Single mutations in a nanobody modelled against an actinomycete YjbR protein

The target was a YjbR protein from Actinomycetes, or possibly one domain of it: MSATGDDVRAYALSLAETSEQFAWGMPIFRVAGKLFLTLPENETSMAVRCPAVDRDELVVAEPEKFWIAAHEANNPWVRVRLAALDDRDELEAIVLDSWRQAAPRHLLDDAE

The starting nanobody, numbered sequentially rather than by an antibody scheme, was: EVQLAESGGGLVEPGGSLRLSCAASGRVSSIIGMGWGRQAPGKQRELVATITADGYIKYVDSVKGRFTISRDNAKNTVYLQMNSLKPEDTAVYYCNALYWASDDLIKESWGQGTQVTVSS

Predicted complex (target, then binder):
Amino acid sequence: MSATGDDVRAYALSLAETSEQFAWGMPIFRVAGKLFLTLPENETSMAVRCPAVDRDELVVAEPEKFWIAAHEANNPWVRVRLAALDDRDELEAIVLDSWRQAAPRHLLDDAE
Amino acid sequence: EVQLAESGGGLVEPGGSLRLSCAASGRVSSIIGMGWGRQAPGKQRELVATITADGYIKYVDSVKGRFTISRDNAKNTVYLQMNSLKPEDTAVYYCNALYWASDDLIKESWGQGTQVTVSS
């Protein structure tokens, strides 16, 4: 799948209490005010929340999809190359997982 | 925090060139991007050129082909090479950085500004 920033945006904005803002024209997404997703690199990649142990495993297992940006290395974030994703279900699963890491408890209880 | 120190402004004739420099200090490993904005008298501040840590460069249309932004990663310094300067480029030029202040917080820092005047 050649996923795009528009695919990511459409799915992210379908999630509860999710809003889009911009930092230097770079889309950033917050759930109830907490950042969980950015679209850097002219929307050719996304950055999502990912615990450091899981991120290291993803980068080793699928380096064509996942990497660590140097300026994000000390934060629990991973970069995802959108054009390398297999399908929409994979895209949505990655975005939703990040959203769940940032979402307040009342949204997690309702979504389950 | 990120502190920015800029230099290189001045007075030039139309068609001339200037090179602006901006050195970043502080949380430089967390910089998402650096760039330049400008504010002419009576006008809104506009970003004119940006370069991200990933290497993506953007320009506003009014400066494309005349201005070149570049970065020296070893010095955490960004440059703006301004060629073919026009009177409408006259403004205070501000260095700008976007950075992770924490794992949840993205902030901007602005420099003090340097005057660029293009006059015949």
């Amino acid at each position: 799948m050649s996923a795009t920033g528009d695919d990511v945006r459409a799915y992210a904005l379908s999630l509860a209490e999710t809003s889009e803002q911009f930092a230097w024209g770079m889309p950033i997404f917050r759930v109830a005010g907490k950042l969980f997703l950015t679209l850097p690199e002219n929307e050719t990649s996304m950055a999502v929340r990912c615990p450091a142990v899981d991120r290291d495993e993803l980068v080793v297992a699928e380096p064509e999809k996942f990497w660590i940006a140097a300026h994000e290395a000390n934060n629990p974030w991973v970069r995802v190359r959108l054009a390398a994703l297999d399908d929409r279900d994979e895209l949505e699963a990655i975005v939703l997982d990040s959203w769940r890491q940032a979402a307040p408890r009342h949204l997690l209880d309702d979504a389950e | 925090e990120v502190q920015l120190a800029e230099s290189g402004g001045g007075l030039v004739e139309p068609g001339g060139s200037l090179r602006l420099s901006c050195a970043a200090s502080g949380r430089v490993s967390s910089i998402i991007g650096m760039g330049w904005g400008r504010q002419a008298p009576g006008k809104q501040r506009e970003l004119v050129a940006t370069i991200t840590a990933d290497g993506y460069i953007k320009y506003v249309d009014s400066v494309k082909g005349r201005f070149t932004i570049s970065r020296d990663n070893a010095k955490n310094t960004v440059y703006l090479q301004m060629n073919s300067l026009k009177p409408e480029d006259t403004a205070v030029y501000y260095c700008n950085a976007l950075y992770w202040a924490s794992d949840d917080l993205i902030k901007e820092s602005w420099g003090q500004g340097t005057q660029v005047t293009v006059s015949s």

All structures, and every verdict on whether a mutation helped, hurt or left binding alone, were computed rather than measured.

The first mutant carried D103S in CDR3. The binder's Asp103 lay against target loop residues Asn75 and Pro76 and made a backbone hydrogen bond to target Trp77. The mutation was predicted to be neutral, so the starting design remained the incumbent, the best design so far and the parent of the next mutant. Serine kept the same contacts, which suggested that they did not require a negative charge.

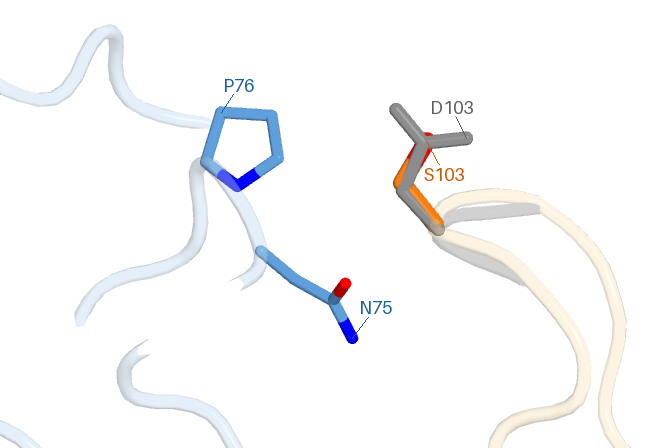
D103S is shown with the old side chain in gray, the new one in orange, and target residues Asn75 and Pro76 in blue. Dashes in these pictures mark polar contacts in a single prediction; some don't hold up in repeat predictions, and the text doesn't count them.

G33A added a methyl group to Gly33 of CDR1, which only grazed Trp24 in a target loop. Predicted binding was far weaker, and the mutant could not be placed on the target with confidence. The position may have lacked room for a side chain, or needed a backbone conformation that glycine adopts most easily.

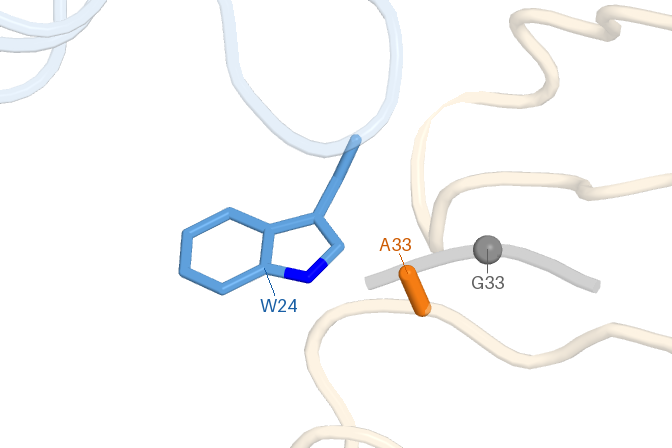
G33A is shown beside target Trp24.

In CDR3, L98Y put a larger, aromatic side chain in place of a leucine that rested on target Ala23 and Trp24. This was predicted to be deleterious. No reliable bound structure emerged, but a rigid phenol ring may have been hard to accommodate so near the target's indole.

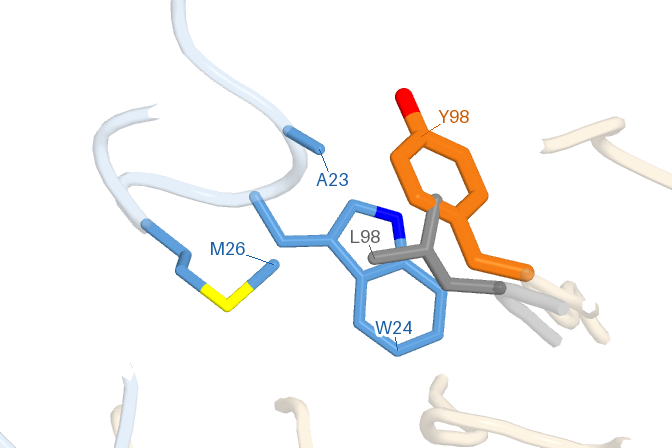
L98Y is shown with target Ala23, Trp24 and Met26.

The binder's Trp100, also in CDR3, contacted target Leu35, Glu72 and Trp77, and W100S reduced it to a small polar residue. Predicted affinity was lower, and the binding mode became uncertain. Serine presumably could not cover the largely nonpolar strand surface formed by Leu35 and Trp77.

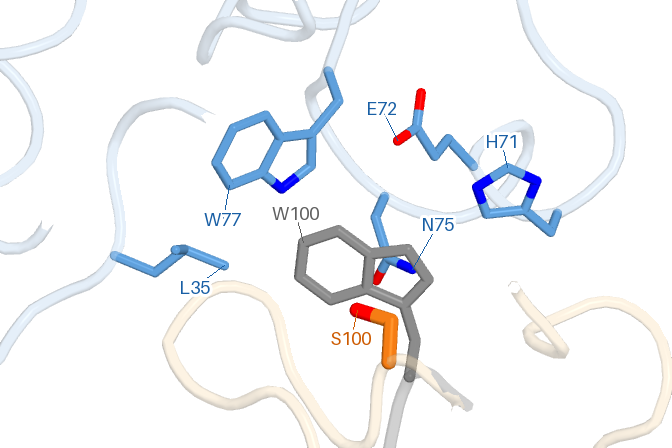
W100S is shown among target Leu35, His71, Glu72, Asn75 and Trp77.

A97M lengthened a CDR3 alanine that had only marginal contact with target Trp24. Predicted binding was essentially unchanged, and the mutation was not retained. Methionine engaged Trp24 no more than alanine had, so its extra atoms probably lay away from the interface.

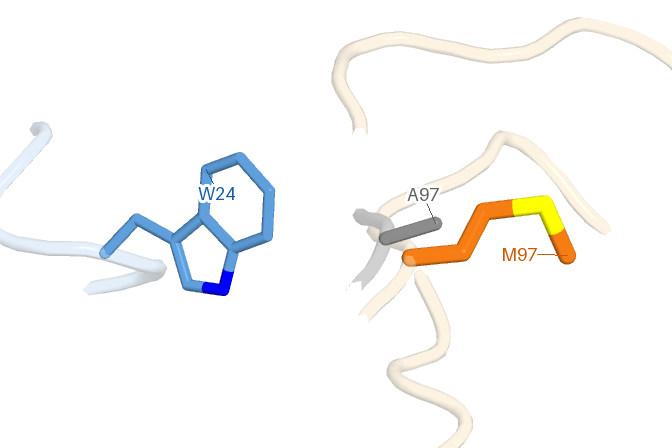
A97M is shown with target Trp24.

M34I introduced a branched side chain in CDR1, where Met34 likewise just brushed target Trp24. The exchange was predicted to be neutral, and the incumbent stood. Isoleucine stayed peripheral, while the binder's Glu108 lost its hydrogen bond to Trp24. That bond was apparently dispensable in this setting.

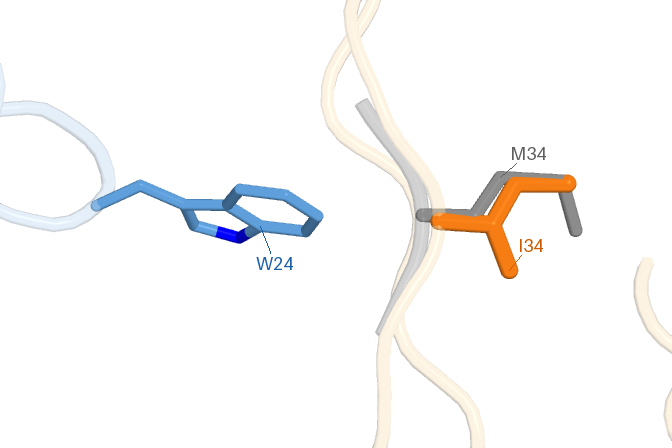
M34I is shown in relation to target Trp24.

W100I replaced the CDR3 indole that lay on target Leu35, Glu72 and Trp77 with a smaller aliphatic group. Predicted affinity was much lower, and the model gave no dependable placement. Since isoleucine fared even worse than serine, hydrophobicity alone seemed insufficient, and the site probably favored the breadth and flatness of tryptophan.

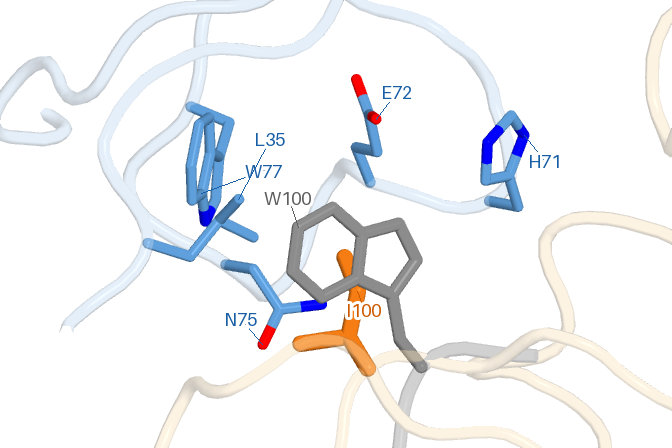
W100I is shown among target Leu35, His71, Glu72, Asn75 and Trp77.

In CDR2, T52W placed a large aromatic residue where threonine had made no consistent contact with the target. Predicted binding was stronger, and this mutant became the incumbent. Trp52 lay against target Trp24, Met26 and Glu41, although the binder's nearby Asp54 gave up its salt bridge to target Arg79. Burying previously unused surface, including aromatic and sulfur-containing side chains, likely outweighed the lost ion pair.

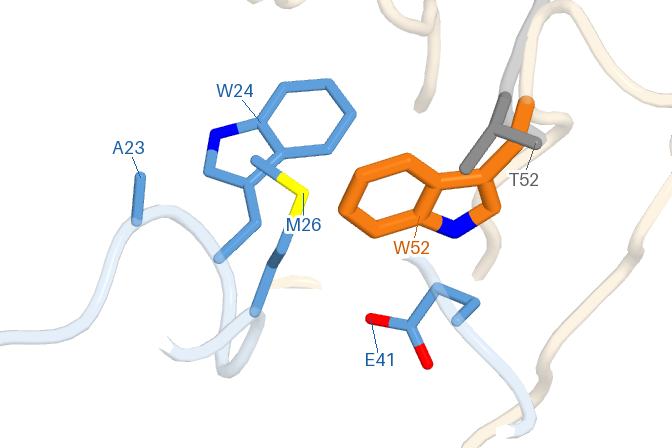
T52W is shown with target Ala23, Trp24, Met26 and Glu41.

On this background, L98E substituted a carboxylate for the CDR3 leucine touching target Ala23 and Trp24. The mutation was predicted to be strongly deleterious and left the geometry of the complex unresolved. A charge beside these nonpolar residues would probably have shed water without finding a compensating partner.

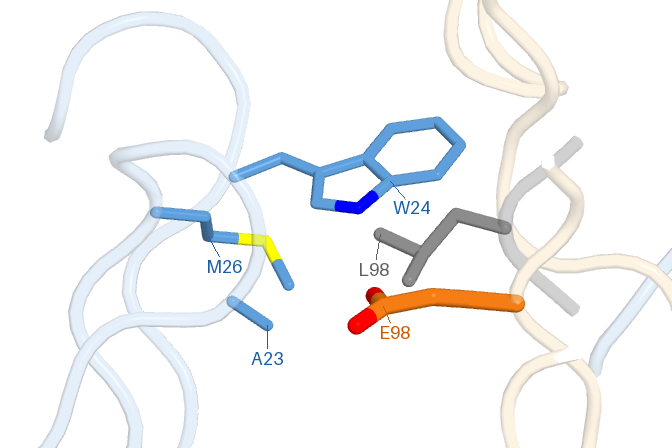
L98E is shown with target Ala23, Trp24 and Met26.

D103E added a methylene group to the CDR3 aspartate that met target Asn75 and Pro76 and formed a backbone hydrogen bond with Trp77. Predicted affinity was higher, so the mutation joined T52W in the incumbent. Glutamate showed the same contacts as aspartate, and they therefore did not explain the gain.

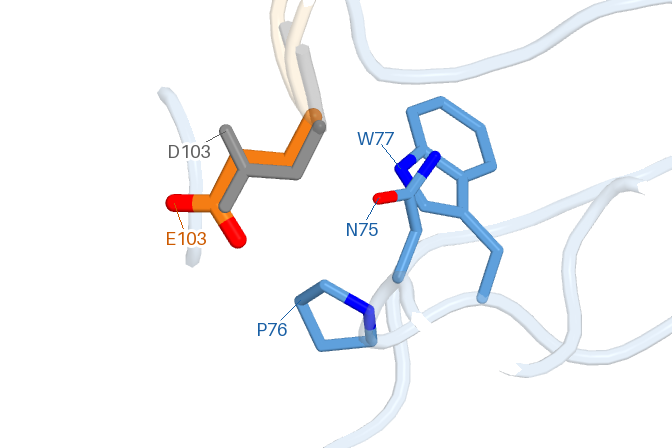
D103E is shown with target Asn75, Pro76 and Trp77.

Ala53 of CDR2 sat against His71 in a target loop, and A53R gave it a long, positively charged side chain. The result was weaker predicted binding. Arginine still touched His71 but found no additional partner, so it may have incurred the cost of confining a flexible, charged group for no return.

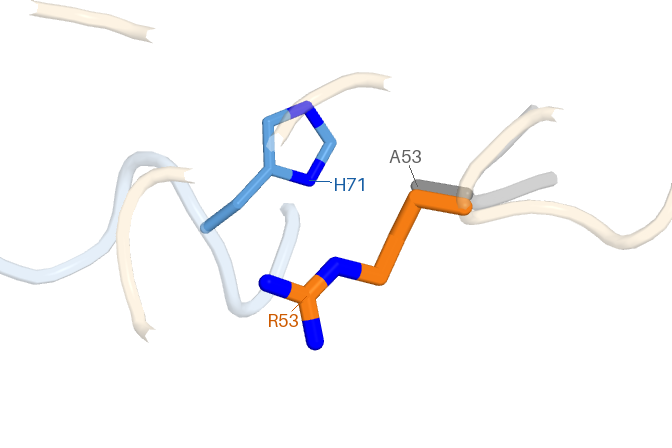
A53R is shown beside target His71.

L98G removed altogether the CDR3 side chain that contacted target Ala23 and Trp24. This was predicted to be beneficial, and it was carried forward with T52W and D103E. Gly98 scarcely reached Trp24, but the surrounding contacts shifted. The binder's Ile32 now met Trp24, and its Trp52 gained target Pro40 and renewed contact with Glu41. Meanwhile, binder Asn96 no longer packed against Trp24, and binder Ile106 left target Leu35. Removing the leucine may have let the target's Trp24 loop settle closer to CDR1 and CDR2, a rearrangement that tyrosine or glutamate would not have made room for.

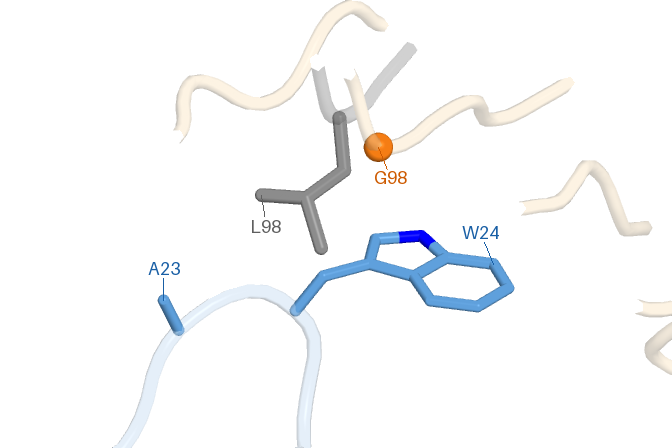
L98G is shown with target Ala23 and Trp24.

G98T then put a small, branched, polar side chain on that glycine at the fringe of target Trp24. Predicted binding was much weaker, with no trustworthy arrangement of the two proteins. Threonine may have crowded the vacated space and brought a hydroxyl into nonpolar surroundings. Size alone could not account for the series, because the larger leucine had supported a defined complex.

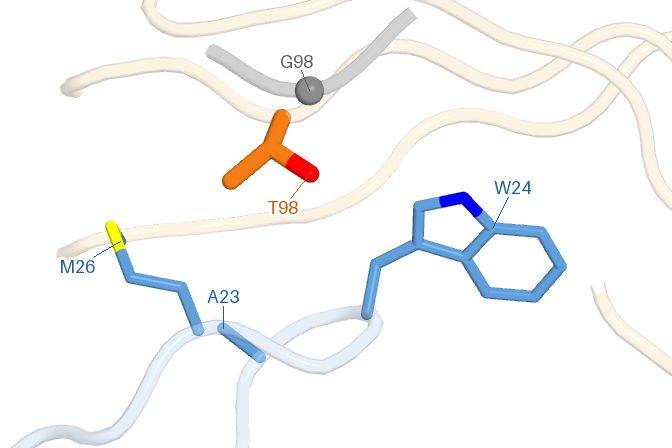
G98T is shown with target Ala23, Trp24 and Met26.

In CDR1, I31D exchanged an isoleucine in glancing contact with target His71 for an acidic residue. Predicted affinity was far lower, and no bound orientation could be assigned confidently. So slight a contact did not explain the size of the effect. Isoleucine may have supported the shape of CDR1, or aspartate may have been repelled by target Glu72.

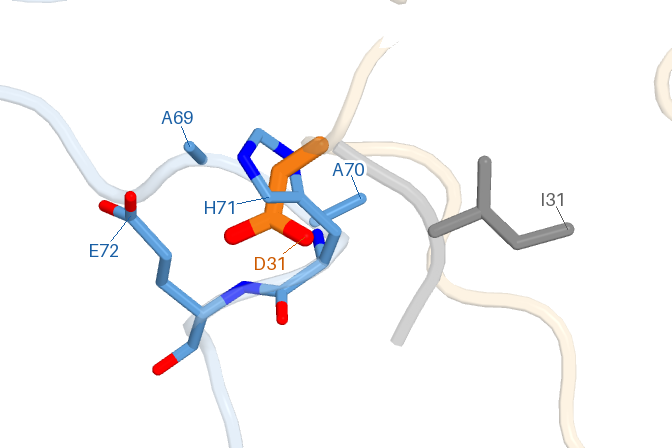
I31D is shown with the mutant laid onto the earlier design's pose, near target Ala69, Ala70, His71 and Glu72.

G33N introduced an amide side chain at the CDR1 glycine that skirted target Trp24. The mutation was predicted to be severely deleterious, and the complex was poorly defined. Asparagine can adopt some of the backbone conformations typical of glycine, so its failure alongside alanine pointed tentatively to a lack of space.

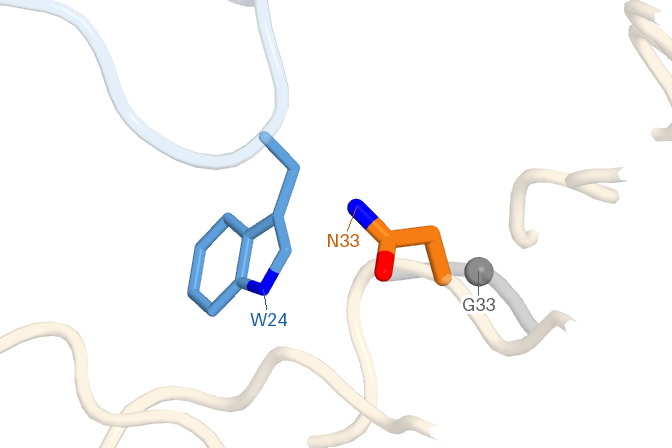
G33N is shown beside target Trp24.

Tyr56 of CDR2 leaned on target loop residues Glu41 and Asn42, and Y56R replaced its ring with a positively charged side chain. Predicted binding was weaker than the incumbent's. Arg56 and the binder's Lys58 both formed salt bridges with Glu41, and binder Asp54 was no longer close to that like charge. However, the tyrosine's packing was gone, and binder Trp52 lost target Met26 and Pro40. Better charge pairing, probably in an exposed setting, seemed not to repay the loss of aromatic packing.

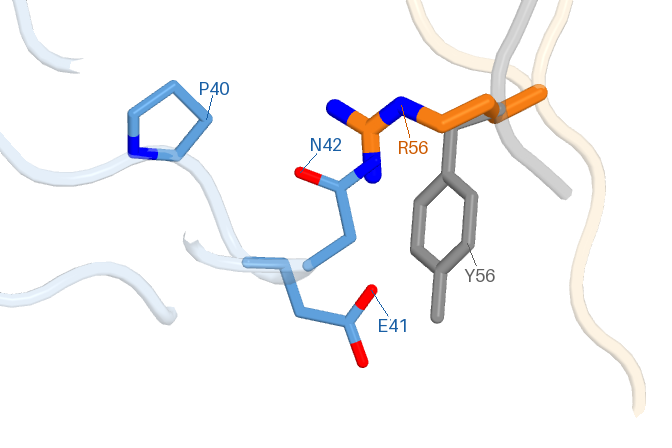
Y56R is shown with target Pro40, Glu41 and Asn42.

E103D restored the original CDR3 aspartate. In the incumbent, Glu103 had by now acquired a salt bridge to target Arg49, besides touching Asn75 and Pro76 and keeping the backbone hydrogen bond to Trp77. The reversion was predicted to be neutral, and glutamate was retained. Aspartate lost the salt bridge but kept the rest, while binder Asp104 gained a hydrogen bond to the backbone of target Leu35. That bond may have compensated, and the earlier advantage of glutamate appeared to depend on context.

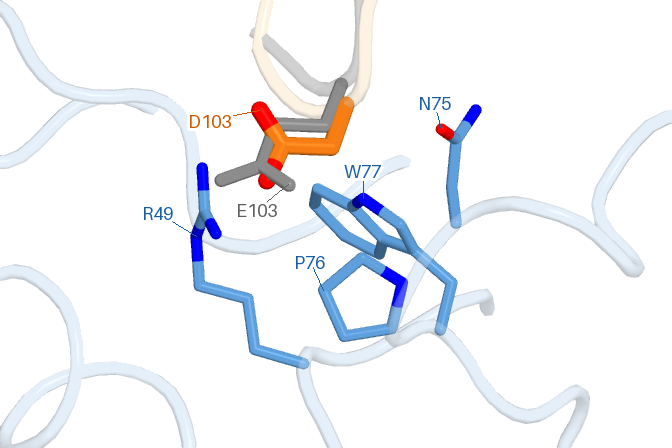
E103D is shown with target Arg49, Asn75, Pro76 and Trp77.

W100F substituted a smaller aromatic ring for the CDR3 tryptophan, which in the incumbent spanned target Leu35, Thr38, Glu72 and Trp77. The mutant had lower predicted affinity. Phenylalanine lay on target His71 instead, and binder Glu103 lost its backbone hydrogen bond to Trp77. Binder Asp104 gained a backbone hydrogen bond to target Arg30 and a hydrogen bond to the main chain of Leu35. CDR3 seemed to have shifted, suggesting that even an aromatic replacement could not fill the site as the indole did.

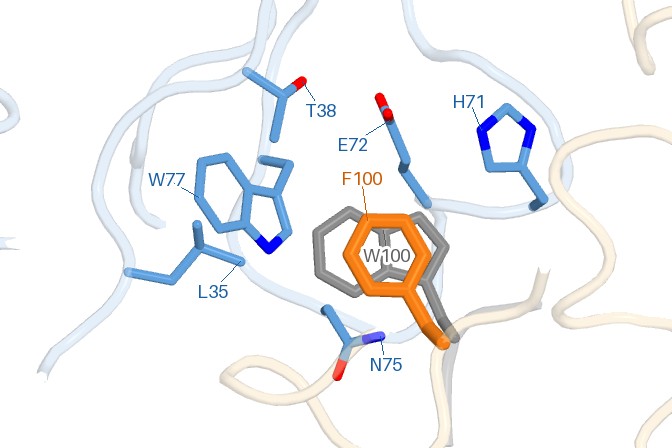
W100F is shown among target Leu35, Thr38, His71, Glu72, Asn75 and Trp77.

W52K put a flexible, positively charged residue in place of the CDR2 tryptophan covering target Trp24, Met26, Pro40 and Glu41. It was predicted to be deleterious. Lysine kept only the Trp24 contact and formed no salt bridge with Glu41. Binder Ile32 also parted from Trp24, although binder Asp104 gained contact with target Lys34. As at position 56, a broad ring appeared to suit this surface better than a complementary charge.

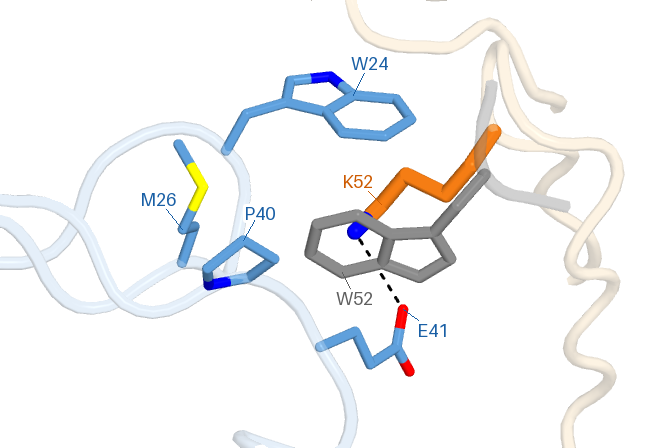
W52K is shown with target Trp24, Met26, Pro40 and Glu41.

The best design overall combined T52W, L98G and D103E. Its predicted binding was far stronger than that of the starting nanobody, and its interface was modelled with moderate confidence. Its sequence was: EVQLAESGGGLVEPGGSLRLSCAASGRVSSIIGMGWGRQAPGKQRELVATIWADGYIKYVDSVKGRFTISRDNAKNTVYLQMNSLKPEDTAVYYCNAGYWASEDLIKESWGQGTQVTVSS

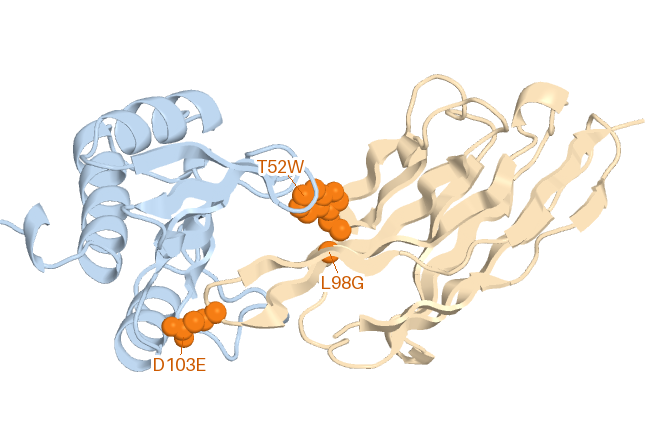
The whole final complex is shown with the target in pale blue, the binder in pale orange, and the side chains that differ from the start as orange spheres.

Taken together, the predictions favored a binder that surrounded target Trp24 while leaving it room. In the final model, binder Ile32, Thr50, Trp52 and Glu108 lay against this residue, and Asn96 hydrogen-bonded to it. Glycine was the best residue tried at binder positions 33 and 98, on the edge of that site. Large aromatic side chains were preferred on the neighboring surfaces: Trp52 over target Met26, Pro40 and Glu41, Tyr56 against target Glu41 and Asn42, and Trp100 across target Leu35, Thr38, Glu72 and Trp77. Binder position 103 was more tolerant, keeping its backbone hydrogen bond to Trp77 as serine, aspartate or glutamate. Glutamate had an advantage in one background and, with binder Asp104, ultimately paired with target Arg49.

The predictions disfavored adding a side chain at binder position 33, placing tyrosine, glutamate or threonine at 98, shrinking Trp100, and replacing Ile31 with aspartate. They also disfavored the positive residues tried at 52, 53 and 56, even where new salt bridges formed. In these models the target rewarded close aromatic packing and space around its Trp24 more than added charge.